The target was a DUF1795 domain-containing protein from Psychrobacter.

Target sequence: MKKTVAFACLVGLSQLAVSQTALAKEYCNSRFDYCVDVPSQLKWMPESTNGDGRHFKLANSPAEILIYGSHGPSVLDYTDQQYLAAQKRDYHANTVVTYERKKGSTYTVSGYDENGRIYYHVIKVKNGTQAQLAFNYPKSEKQKMDRIVGQMARSFKLY

Starting minibinder sequence: MKDIDFNKDLTPSDAIRIMIKILRLGDALDRGEDVREEAEELLEALRAYIERKGEDALPELPDHVEQLEEIVERSR

Backbone model:
């Protein structure tokens, strides 16, 4: 009897945790075939006229949150890997890089820009196209942004 | 959002701010607002920057130019 009541309470708590993860809504872009899960606290701004992507707003925050795709590699006449290499060079030349990871077709990089703001950018390439998920925000917003950045970056896929 | 300073070396964060500004211009144009002067000014600044920097320009900026050219054409 007492063990059965405790087990029922634990099951209830597990269901509540799953319910919280269901609050995010998926954004998929049909032009460049990327998707991301957008946490419910973000306001969706209009998709661009040409369908490249959109930005999002966090209430009472100056955080900049952008996702978009482009023919960047093809426009520059770069291979996908040449495009990632060019990106890496620019981050090291123009920012303070505190974290980076290049794995296959994905470059993830974060650090501080010239204004001391935190940036966290994820760049994916495929078949002469790129998609980018980007966050720029002041250090004072870090507590609000850590979970949002983690959730969106983990869910960001280029198909 | 404050104006972008094209007299300094732009950063990847500046490229993101430029793209967000372009998205806002496109949205305003879709609502029937007059964005021509602002879009043309940004486009000319981007073109001048890319010409000055050559291969050192951020790789995103040609994509930004293409989107701004579309906005300017639609604003005529």
């Amino acid at each position: 009897m007492k063990k059965t009541v405790a087990f029922a309470c634990l099951v209830g708590l597990s269901q509540l945790a799953v319910s919280q993860t269901a609050l995010a809504k998926e954004y998929c872009n049909s032009r460049f075939d990327y998707c991301v899960d957008v946490p419910s606290q973000l306001k969706w701004m209009p998709e661009s006229t040409n369908g490249d992507g959109r930005h999002f707003k966090l209430a009472n925050s100056p955080a900049e949150i952008l996702i978009y795709g482009s023919h960047g590699p093809s426009v520059l006449d770069y291979t996908d890997q040449q495009y990632l290499a060019a990106q890496k060079r620019d981050y090291h030349a123009n920012t303070v890089v505190t974290y980076e990871r290049k794995k296959g077709s994905t470059y993830t990089v974060s650090g501080y820009d010239e204004n001391g703001r935190i940036y966290y950018h994820v760049i994916k390439v495929k078949n002469g196209t790129q998609a980018q998920l980007a966050f720029n925000y002041p250090k004072s917003e870090k507590q609000k942004m850590d979970r949002i950045v983690g959730q969106m970056a983990r869910s960001f896929k280029l198909y | 959002m404050k104006d972008i300073d094209f007299n300094k070396d732009l950063t990847p964060s500046d490229a993101i701010r430029i793209m967000i500004k372009i998205l806002r211009l496109g949205d305003a144009l879709d609502r029937g607002e007059d964005v021509r002067e602002e879009a043309e000014e940004l486009l000319e600044a981007l073109r001048a920057y890319i010409e000055r920097k050559g291969e050192d320009a951020l790789p995103e900026l040609p994509d930004h130019v293409e989107q701004l050219e579309e906005i300017v054409e639609r604003s005529r």

All structures and binding effects described here were computed, and none was measured experimentally.

The first design, I20Y in binder helix 1, was predicted to destabilize the complex greatly. I20 had packed against target H55, E64 and L66, whereas the tyrosine only grazed L66, and binder K8 and S13 lost their packing on target E114 and D113. The site probably suited a compact aliphatic side chain better than a long aromatic one. The starting design remained the current lead.

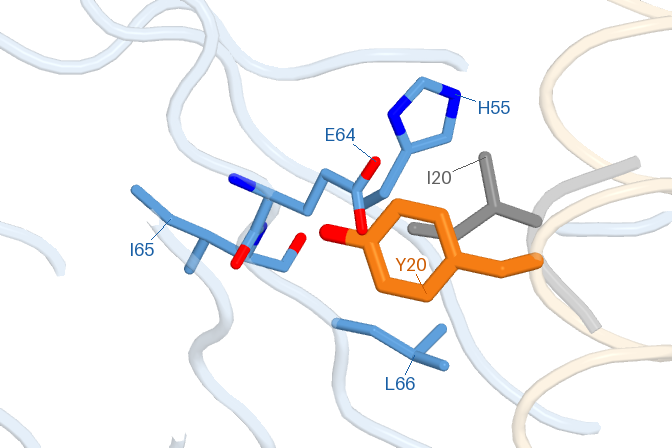
I20Y, with the old side chain in gray, the new one in orange and target H55, E64, I65 and L66 in blue. The close-ups each come from a single predicted structure, whose polar contacts are dashed; a bond that most other predictions lack is treated as absent in the text.

The predicted outcome of R24E, also in helix 1, was a gain in binding. Both arginine and glutamate made only marginal contact with target H55, so direct contacts did not explain the gain, although the charge reversal may have acted at longer range. This design became the current lead, and R24E was carried forward.

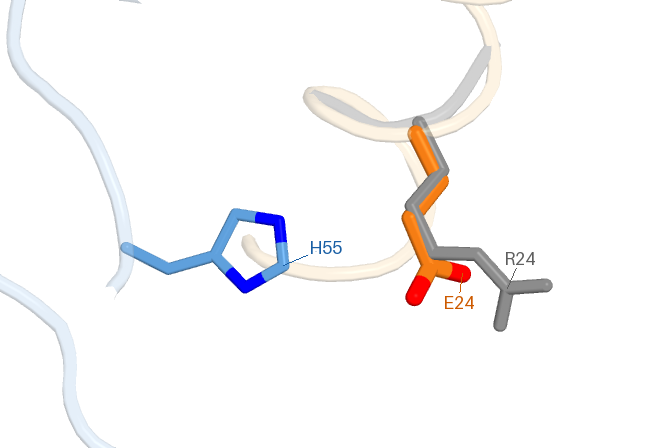
R24E beside target H55.

P12L, at the start of helix 1, appeared in the model to impair binding severely. Leucine kept the proline's contacts with target Y91 and T95 and added H121, but nearby binder K8, T11 and S13 lost interactions with target E114, N94 and D113, respectively. Proline restricts the backbone and fits well at the beginning of a helix, so it may have held this segment in place. The mutation was dropped.

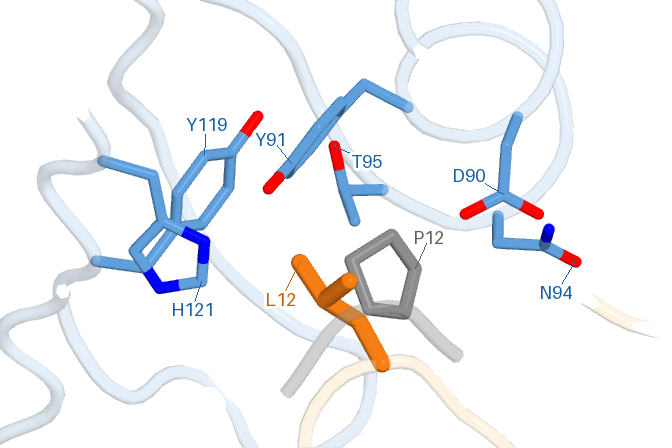
P12L with target Y91, N94, T95 and H121.

P12Y strongly destabilized the modelled complex relative to the current lead. Tyrosine retained target Y91, reached Q87 and hydrogen-bonded to D90, but gave up T95, while binder P59 lost its packing against Q87. The new polar contact apparently could not replace the fit of the small proline ring, and the lead was unchanged.

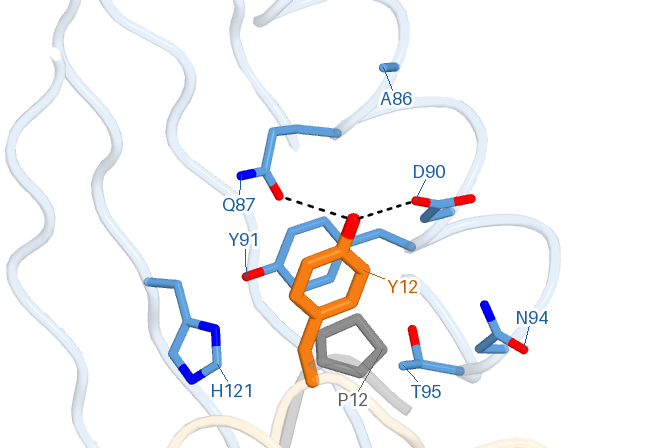
P12Y with target Q87, D90, Y91 and T95.

The computed outcome of P12S was a large loss of binding. Serine formed hydrogen bonds to target Q87 and D90 and still touched Y91, but no longer T95. Because a small polar residue had also fared badly, excess bulk alone seemed an unlikely explanation at this position. Proline was retained.

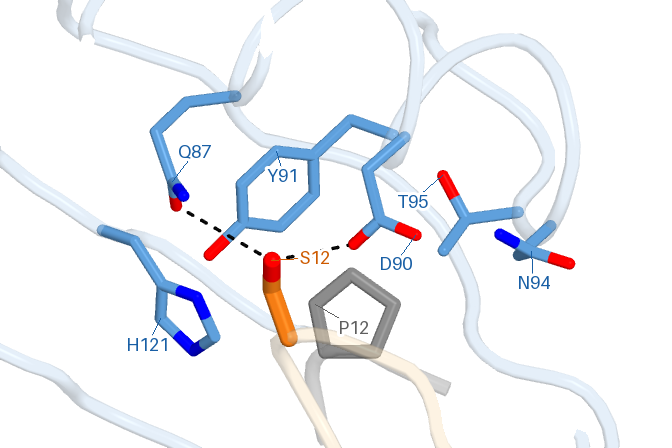
P12S with target Q87, D90, Y91 and T95.

L23Q, in helix 1, appeared to have little effect on predicted binding. Leucine had rested against target S48, R54 and H55; glutamine kept the first two contacts and hydrogen-bonded to both the backbone and side chain of H55. This fairly polar patch seemed to accept either kind of interaction. The current lead kept L23.

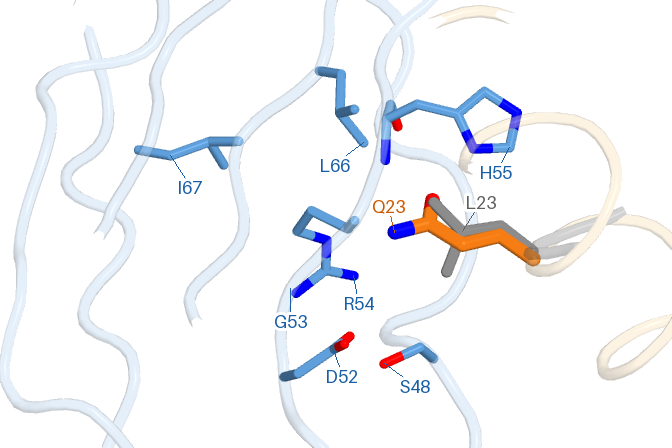
L23Q with target S48, R54 and H55.

S13D, near the start of helix 1, was predicted to destabilize the complex severely. Serine had packed against target D113 and formed a hydrogen bond with it. The mutant binder could not be placed reliably on the target, so its contacts were unknown, but repulsion between the new aspartate and D113 was a plausible cause. The mutation was not kept.

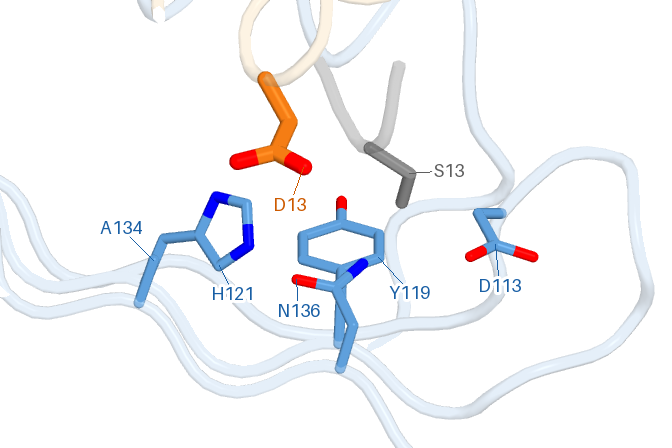
S13D with target D113, Y119, H121 and N136.

For L58Y, in helix 3, the computed outcome was no real change in binding. Leucine had lain against target D90, while tyrosine found no stable partner. Elsewhere, binder R17 gained packing on target E64 and binder I16 lost it on target H121, among other shifts that may have offset one another. The current lead stood.

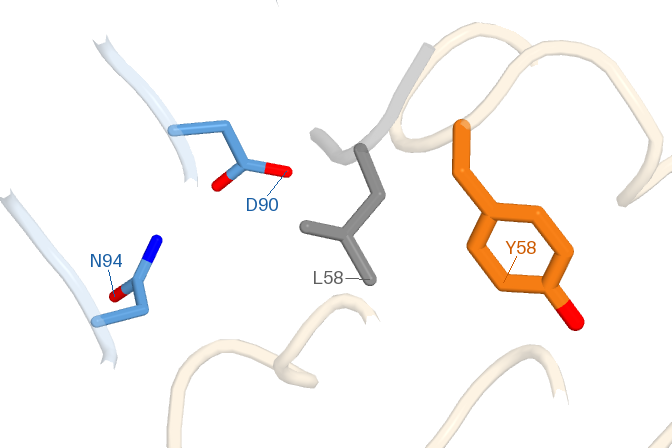
L58Y near target D90 and N94.

P59V, at the next position in helix 3, appeared in the model to improve binding. Proline had contacted target Y83 and Q87; valine packed against A86 and Q87 and made a backbone hydrogen bond to Q87. Binder S13 and I16 also gained contacts with target N136, although binder E60 and D63 lost hydrogen bonds and L58 left target D90. Removing the proline may have let helix 3 settle more favorably while preserving a nonpolar contact. The design carrying R24E and P59V became the current lead.

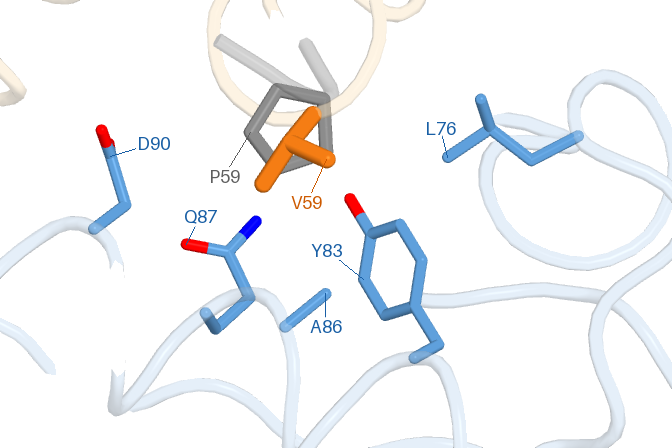
P59V with target Y83, A86 and Q87.

P12L, repeated on this new lead, greatly destabilized the predicted complex. Leucine touched target Y91 and T95 just as proline had, but neighboring binder S13 lost a hydrogen bond to target N136. So modest a change in contacts did not fully explain the loss, which again suggested a role for proline's shape and rigidity. The mutation was discarded.

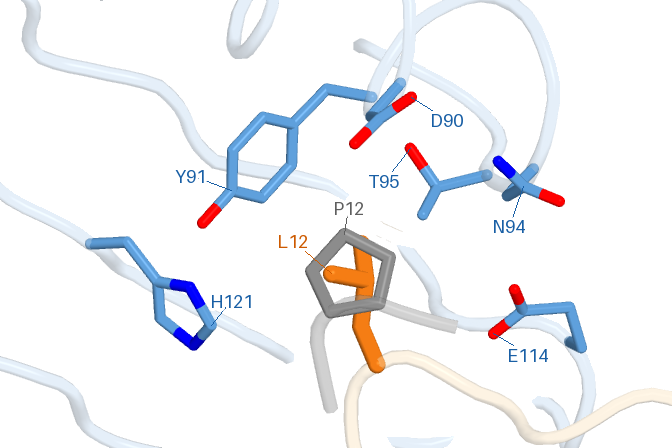
P12L with target Y91, T95, E114 and H121.

The outcome of D27Y, late in helix 1, was essentially no change in predicted binding. Aspartate had contacted only target P46, whereas tyrosine spread across M45, P46 and H55 and hydrogen-bonded to the P46 backbone. Extra contact in this area apparently added little, and D27 was retained.

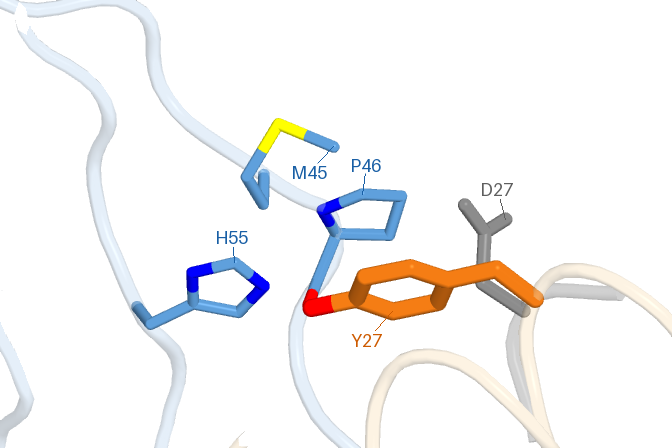
D27Y with target M45, P46 and H55.

E60Y, in helix 3, appeared to impair modelled binding. Glutamate had packed against target D90 despite their like charges; tyrosine instead packed and hydrogen-bonded with target Q87, Y91 and Q132. However, binder V59 lost its backbone hydrogen bond to Q87, and binder L58 moved from target L76 to D90. Accommodating the ring may have cost more than its contacts returned. The current lead was unchanged.

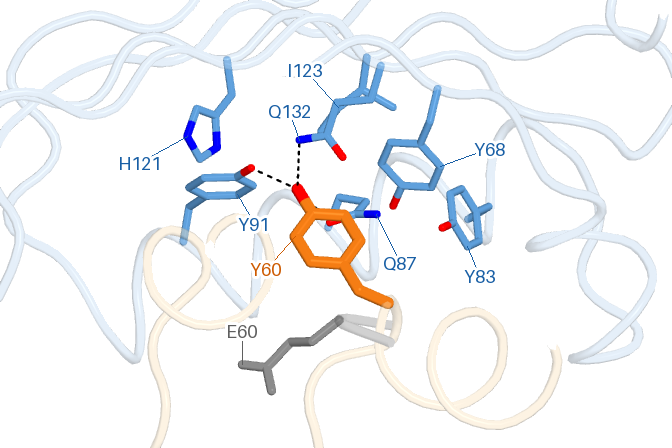
E60Y with target Q87, Y91 and Q132.

P12H was predicted to destabilize the complex. Histidine lay against target D90 and Y91 in place of the proline's Y91 and T95, and the binder shifted on the target. The backbone hydrogen bonds from binder S13 to target N136 and from binder V59 to target Q87 were both lost. This was consistent with proline helping to seat the binder, and P12 stayed.

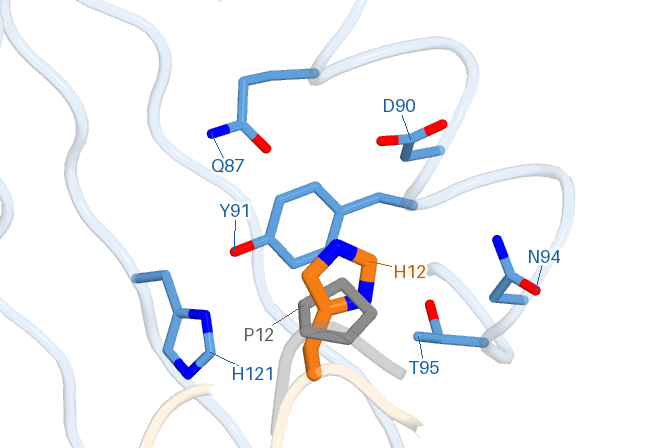
P12H with target D90, Y91 and T95.

The computed result of L58A was a large loss of binding. In the current lead, L58 packed against target L76, whereas alanine merely brushed D90. Hydrogen bonds from binder S13 to target N136 and from binder V59 to target Q87 also disappeared. Given the tolerance of tyrosine earlier, this helix 3 position probably needed bulk, although the two mutations were made on different leads. Leucine was kept.

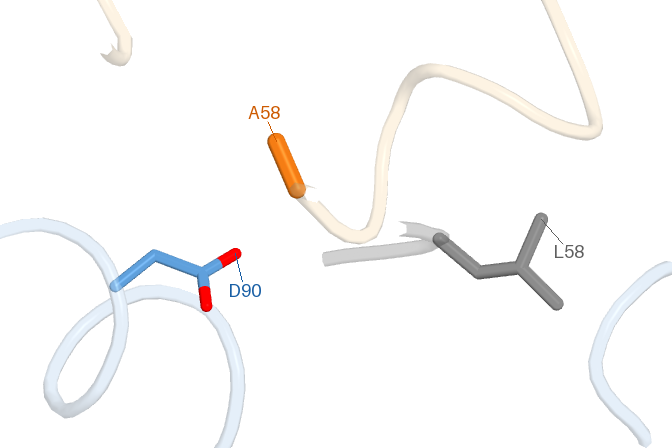
L58A near target D90, with the old binder superimposed on the new pose.

E70S, in helix 4, appeared to have no appreciable effect on predicted binding. Glutamate had only skirted target T49 and N50, while serine hydrogen-bonded to N50. Binder Q67 meanwhile exchanged its contact with N50 for interactions with target D52, suggesting a roughly even trade among polar contacts. The mutation was not carried forward.

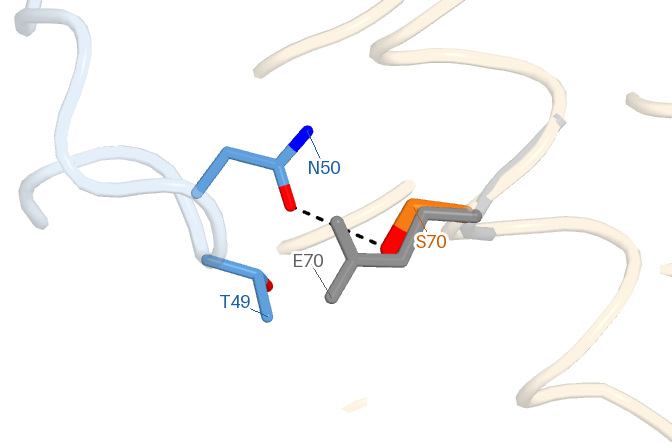
E70S with target T49 and N50.

D63R, in the loop before helix 4, destabilized the modelled complex. Both residues packed against target S70, and arginine turned the aspartate's unfavorable proximity to target D52 into a salt bridge. It also brought a positive charge close to target R31, while binder L58 left target L76 and binder V59 lost its backbone hydrogen bond to target Q87. These costs probably outweighed the salt bridge, and the current lead was retained.

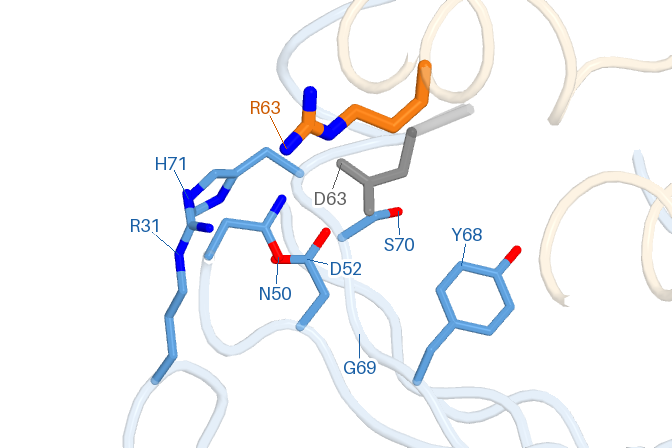
D63R with target R31, D52 and S70.

The best design overall carried R24E and P59V. It was predicted to bind far better than the starting design, and its interface was modelled with confidence.

Final sequence: MKDIDFNKDLTPSDAIRIMIKILELGDALDRGEDVREEAEELLEALRAYIERKGEDALVELPDHVEQLEEIVERSR

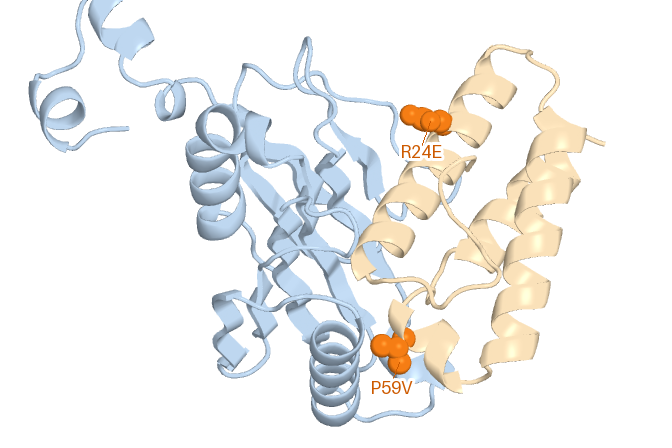
The final complex, with the target in pale blue, the binder in pale orange and the side chains introduced by R24E and P59V as orange spheres.

Taken together, the predictions favored a binder that laid the aliphatic face of helix 1 across the target's strands, with I16, M19 and I20 gathered around target L66. Position 20 preferred isoleucine to tyrosine. At the start of that helix, proline at position 12, against target Y91 and T95, outperformed every replacement tried, and a small neutral serine at position 13 suited target D113 and N136. Glutamate was favored over arginine at position 24, for reasons the contacts did not reveal. In helix 3, the predictions favored a bulky side chain at position 58, near target L76, and valine at position 59, against target A86 and Q87. The L58 contact with L76 and the V59 backbone hydrogen bond to Q87 were lost together in several poorer designs, so both seemed worth preserving.

Binder positions 23, 27 and 70 each tolerated the one alternative tested, without benefit. The predictions argued against replacing P12, placing an acid at position 13, trimming position 58 to alanine, or introducing tyrosine at position 20 or 60 or arginine at position 63. New hydrogen bonds or a salt bridge at the mutated site were not enough on their own to improve predicted binding, and had to be weighed against what the rest of the interface lost.